# Substitutions in a minibinder against immunity protein Imm1

The target was immunity protein Imm1 from Intrasporangiaceae.

Target sequence: MGETWSMLDDERTLDGTEAAALVSAHVDGGRLTTYFQSDRGRLLTVVSNGVRAMVVLMDGAGDAGEHAVSPGAAGSSDGYVLENGQVDTYEDSDTIPLADAVAAVRSIIDDGGPPSGASWSVDR

Starting binder sequence: MTEKIRKEAAELYDKVRDENPGLTPMEVIEKASEEFKKKVGDIDKKELVAFLSSFSWLKKRRR

Modelled complex:
Amino acid sequence: MGETWSMLDDERTLDGTEAAALVSAHVDGGRLTTYFQSDRGRLLTVVSNGVRAMVVLMDGAGDAGEHAVSPGAAGSSDGYVLENGQVDTYEDSDTIPLADAVAAVRSIIDDGGPPSGASWSVDR
Amino acid sequence: MTEKIRKEAAELYDKVRDENPGLTPMEVIEKASEEFKKKVGDIDKKELVAFLSSFSWLKKRRR
Repeated sequence: MGETWSMLDDERTLDGTEAAALVSAHVDGGRLTTYFQSDRGRLLTVVSNGVRAMVVLMDGAGDAGEHAVSPGAAGSSDGYVLENGQVDTYEDSDTIPLADAVAAVRSIIDDGGPPSGASWSVDR
Repeated sequence: MTEKIRKEAAELYDKVRDENPGLTPMEVIEKASEEFKKKVGDIDKKELVAFLSSFSWLKKRRR
């Protein structure tokens, strides 16, 4: 309640709609990673391959955190480009469709947590 | 932090972890952050630690 969020390298506060739009615009423009931080020290990370995303929420630096999952999904997808240029492959069960990632970003920032019914793994 | 700076910080993280296999992830993050700030100079350490924490998490997921 009262938690404020911004992109990691920007001081301007964002609401969930603005942050969700930024993730979509970044992916559309070829920027596959987006990082947010809150004034309470939480970190929200999105890494996409253009169709799916790894979405990670951490309570602070060094926190093992939690990540969005797709229970029952089989197989893996590649194309997740990290900041050092490394191209990763993630299991589809450890990622979610990009549209769902965009919705999760909006919900975490506006409401403090993922949408009702979303599946997340606590990774601590 | 620009894309170039994030790339350089991530590469330093990898180097520090490889050179110091006994360190915990948080110790690697702190050491890499200190070394990178000395190199670049004009970076908020808290922002750097936050970025490296996220990067460290992603490194753990790949095999």

All structures and outcomes here come from a structure prediction model, and real binding may differ.

## Helix 3 and the target's strands

Step 1, S54F+F55Y+R62Q in the binder, was predicted to bind more tightly and became the baseline. S54 had hydrogen-bonded to target T45; the phenylalanine instead spread across target Y35, L43, L44, T45 and M58. Y55 only grazed the target, and Q62 traded a salt bridge with target D88 for a hydrogen bond to the T89 backbone. Covering nonpolar strand surface was a plausible source of the gain, though no substitution was tested alone.

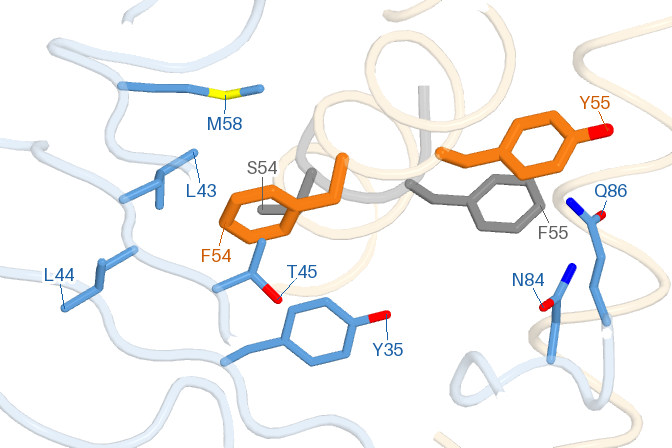
S54F and F55Y near target Y35, L43, T45, M58 and N84, with old side chains gray, new ones orange and target residues blue. Here and below, any dashes link polar atoms that lie close in one sampled model; the description keeps to bonds found in a majority of the models.

In step 2, R61W+R63K ranked lower and was dropped. W61 lay against target H67 and D123 but could not keep arginine's salt bridge to D123. At the binder's tail, K63 lost R63's hydrogen bonds to target S76 and T89 and its salt bridge to E91.

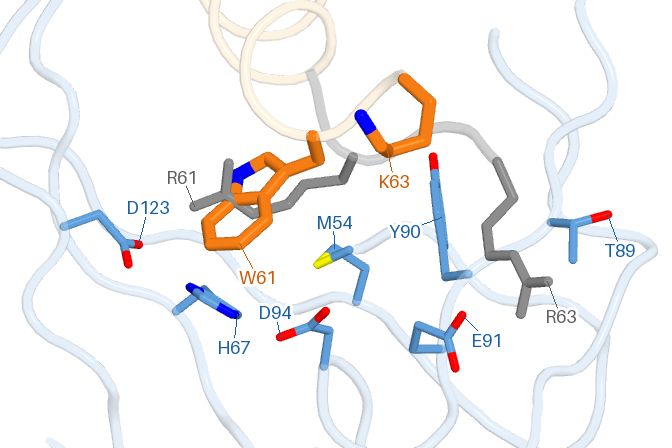
R61W and R63K with target H67, T89, Y90, E91 and D123.

Step 3, M26A+S53N, was predicted to bind worse and was discarded. Shortening residue 26 in helix 2 weakened its contact with target A61. N53 kept serine's hydrogen bond to the target G62 backbone and added L43 and M58, while binder F54 shifted from target Y35 and L43 toward V47, M54 and V56. The cause of the loss remained unclear.

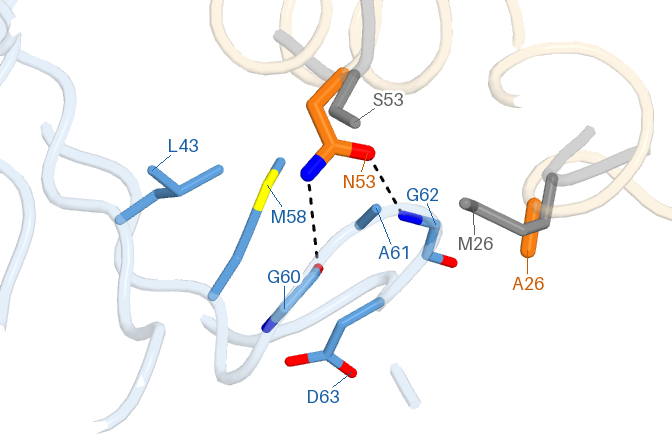
S53N and M26A with target L43, M58, A61 and G62.

## Helix 1 and the length of helix 3

R6Y+K60R, step 4, ranked higher and became the baseline. In helix 1, tyrosine replaced a salt bridge to target E83 with a hydrogen bond and still rested on E83 and N84, suggesting that this loop did not require a positive partner. R60 hydrogen-bonded to the target G62 backbone, whereas K60 had held no lasting contact.

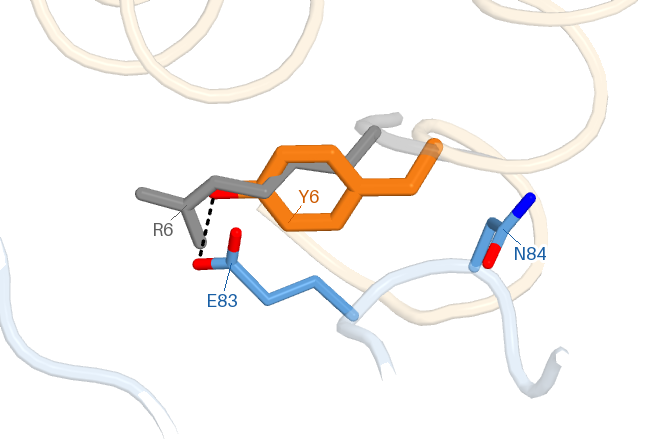
R6Y beside target E83 and N84.

Step 5, D44G+L58Y, was predicted to bind far more weakly and was rejected. The model could not place this variant reliably. D44, in the loop before helix 3, had only brushed target D9, while L58 had rested on target Y90. A larger, more polar side chain may have fitted poorly there, or glycine may have loosened the loop.

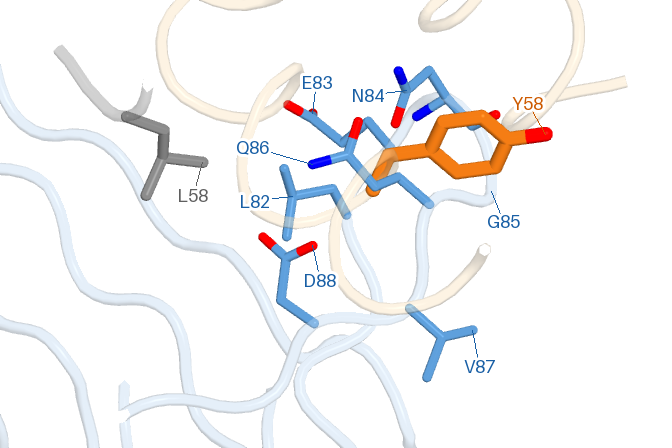
L58Y, laid onto the earlier design's pose, near target L82, N84, Q86 and D88.

At step 6, K46M+A50L+F51Y ranked far lower and was not kept. Before the change, K46 had touched target L8, A50 had sat on Y35 and L43, and F51 had lain against E83 and N84. Added bulk might have crowded this stretch, but the binding mode was too uncertain to tell.

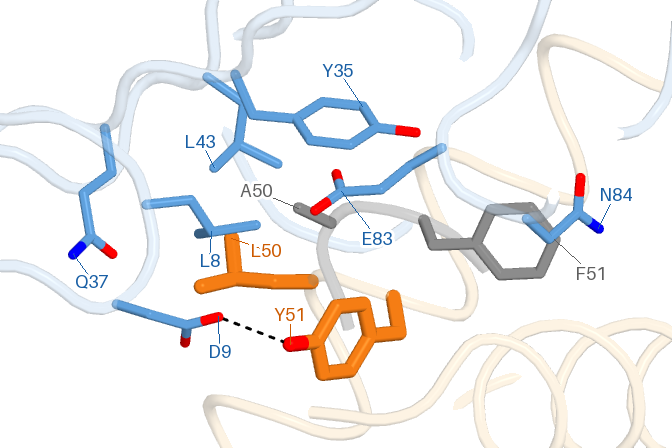
A50L and F51Y with target L8, Y35, L43, E83 and N84.

Step 7, E3L+F51L+R61K, was predicted to diminish binding greatly, so the baseline stood. It altered both E3 and F51, which lay along the target's E83–G85 stretch, as well as R61, by now salt-bridged to target D94 and D123. No dependable arrangement emerged to show which change mattered.

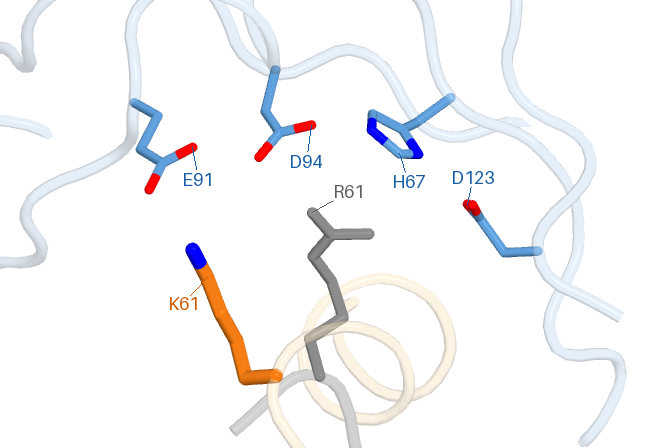
R61K with target H67, E91, D94 and D123.

S53L+F54Y in step 8 was predicted to bind much worse and was abandoned. S53 had touched target M58 and hydrogen-bonded to the G62 backbone. F54 had settled among target T45, V47, M54, V56 and L82, a largely nonpolar patch where a hydroxyl could be costly to bury. This remained a guess, since the variant's position was unresolved.

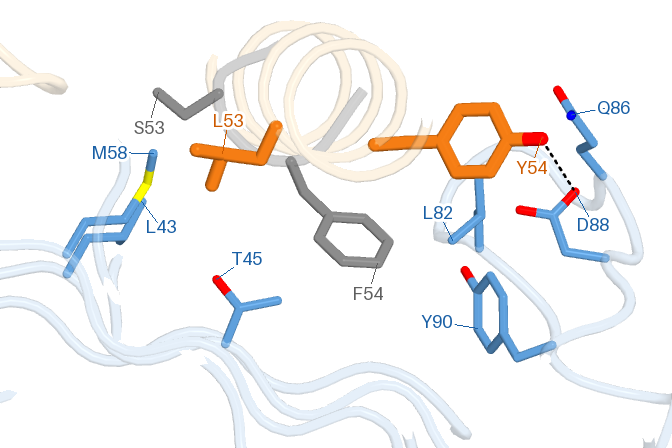
F54Y and S53L with target L43, T45, M58, L82 and Y90.

Step 9, A50L+R60I, ranked lower and was set aside. L50 reached target L8 in addition to Y35 and L43, but binder F51 lost target E83. Neither I60 nor S53 retained a hydrogen bond to the target G62 backbone. The larger residue at 50 may have nudged the helix out of place.

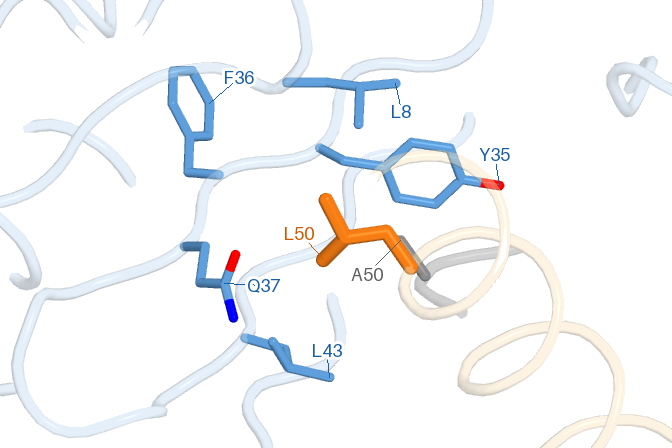
A50L among target L8, Y35, Q37 and L43.

## Helix 2 and the core and ends of helix 3

Step 10, P25S+R61I, was predicted to boost binding and became the baseline. Residue 25 in helix 2 skimmed target G62 both before and after. I61 gave up the salt bridges to target D94 and D123 and simply leaned on D123. The contacts did not explain the gain, but those bridges appeared dispensable.

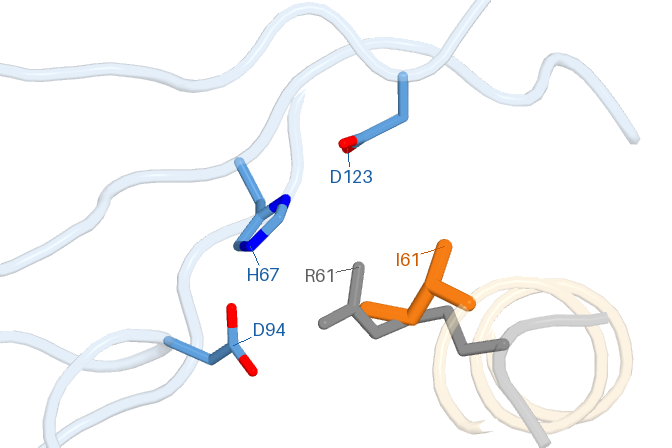
R61I with target H67, D94 and D123.

In step 11, E3Q+F51L+F54I ranked far lower and was rejected. Q3 kept target N84 but lost G85, and L51 left E83 and N84 for L8 and Y35. I54 touched target Y35 and T45, no longer reaching V47, M54, V56 or L82. Binder Y6 also lost its hydrogen bond to target E83. The smaller aliphatic residues apparently could not fill the space the rings had occupied.

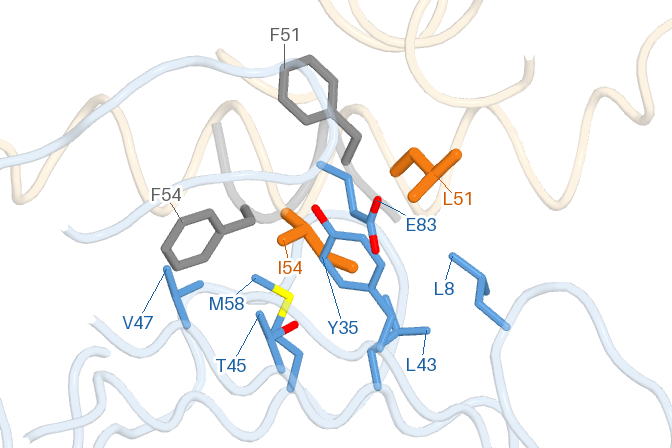
F54I and F51L with target L8, Y35, T45, V47 and E83.

Weaker binding was predicted for step 12, L58F+Q62V, which was dropped. F58 kept target Y90 and added D88, while V62 lost glutamine's faint contact with target T89 and Y90. A ring beside an aspartate may have offered little, although the contacts gave no clear explanation.

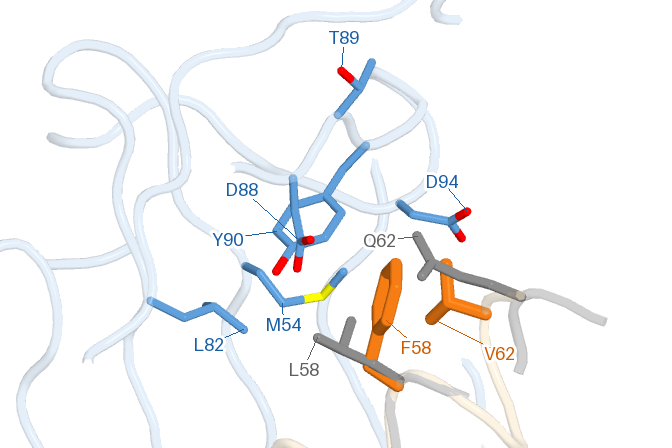
L58F and Q62V with target D88, T89 and Y90.

Step 13, Y55K+W57N, was predicted to bind far worse and was discarded. K55 gained a hydrogen bond to target Q86, which Y55 had scarcely reached. N57 hydrogen-bonded to the target backbone at D63 and A64 but surrendered tryptophan's packing against M54, V56, M58 and H67. The new polar contacts probably could not repay that lost burial.

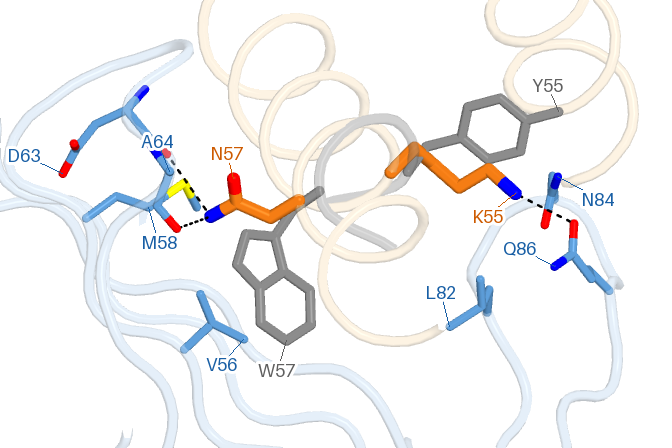
W57N and Y55K with target V56, M58, D63, A64 and Q86.

M26E+R60E ranked higher in step 14 and was carried forward. E26 rested on target A61, which methionine had only grazed. E60 lost arginine's contact with target A64, and binder S53 lost its hydrogen bond to target G62. Elsewhere, binder E47 met target L8 and Q62 met target M54. These modest shifts did not clearly account for the improvement.

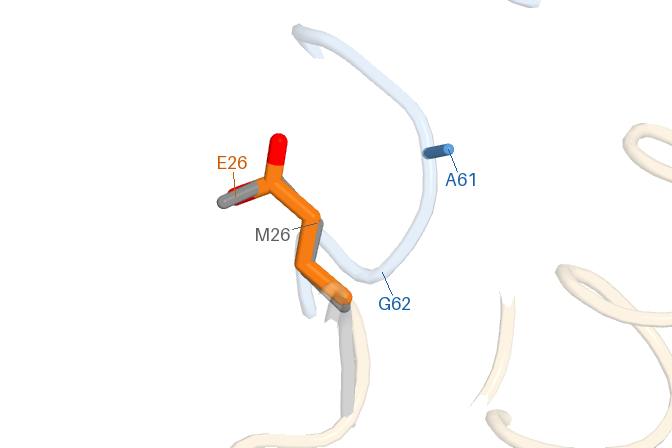
M26E beside target A61 and G62.

Step 15, K31L+W57F+L58A, ranked about the same, leaving the baseline in place. Residue 31 in helix 2 stayed clear of the target. F57 held target M54, V56 and H67 but lost M58 and A64, including the backbone hydrogen bond. A58 still touched target Y90, and binder I61 moved onto target M54 and Y90, perhaps compensating for the smaller side chains.

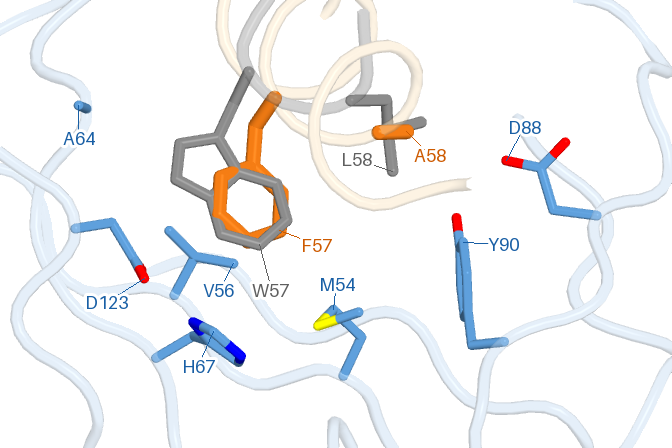
W57F and L58A with target M54, V56, A64, H67 and Y90.

For step 16, W57F+E60R, the prediction was weaker binding, and the pair was not kept. F57 again lost target M58 and A64. R60, unlike glutamate, touched target A64 and hydrogen-bonded to the D123 backbone, yet binder E26, E47 and I61 lost their respective contacts with target A61, L8 and D123. Set beside step 15, this suggested that phenylalanine's adequacy depended on its neighbors.

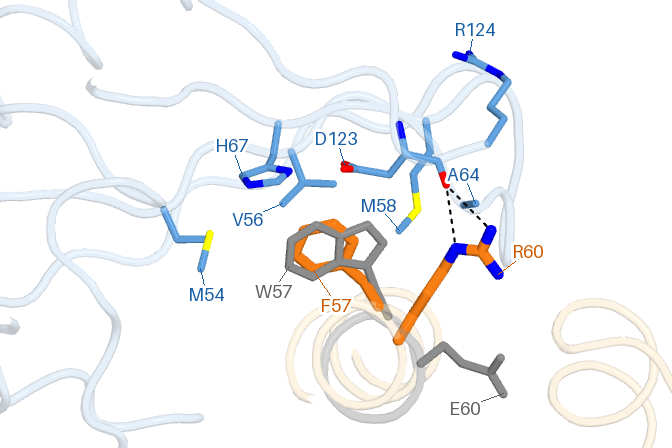
W57F and E60R with target M54, V56, A64, H67 and D123.

Step 17, E47W+F51M+I61V, ranked far lower and was rejected. W47 removed a like-charge pairing with target D9 and lay against L8 and D9, while V61 kept isoleucine's contacts with target A64 and D123. M51, however, left target E83 and N84 for Y35. Since every variant lacking F51 had fared much worse, its loss was the leading suspect.

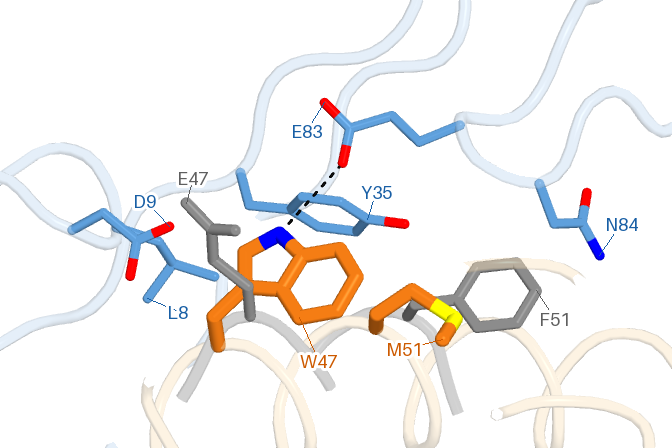
E47W and F51M with target L8, D9, Y35, E83 and N84.

## The whole interface

The best design came from step 14 and carried R6Y+P25S+M26E+S54F+F55Y+K60E+R61I+R62Q relative to the start. It was predicted to bind far better than the starting design, with a confidently modelled interface.

Final binder sequence: MTEKIYKEAAELYDKVRDENPGLTSEEVIEKASEEFKKKVGDIDKKELVAFLSFYSWLKEIQR

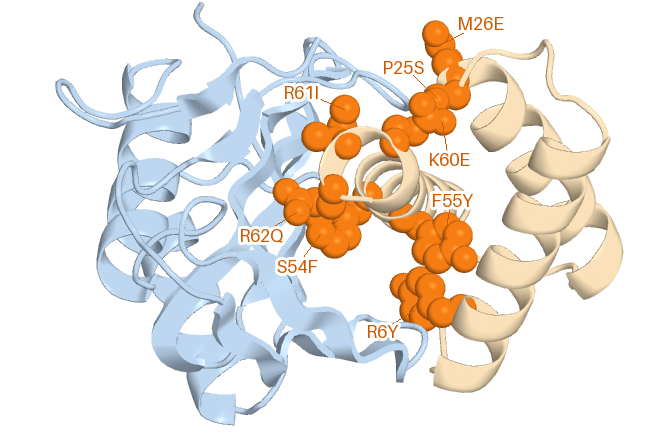
The final complex, with the target pale blue, the binder pale orange and side chains that differ from the start as orange spheres.

For this target, the predictions favored an aromatic core on helix 3: F54 over target T45, V47, M54, V56 and L82, and W57 over target M54, V56, M58 and H67, with a hydrogen bond to the A64 backbone. The target's E83–N84 loop was best served by binder F51 and Y6. Small residues suited binder positions 50 and 53, and moderate aliphatic ones suited 58, on target Y90, and 61, on target A64 and D123.

Although the target was acidic, the predictions did not demand salt bridges, as arginines at binder positions 6, 61 and 62 were all replaced in improving steps. They argued against replacing F51 or F54, even with tyrosine, against a small polar residue at 57, and against enlarging 50, 53 or 58. Because substitutions always came in groups, each of these preferences remained an inference.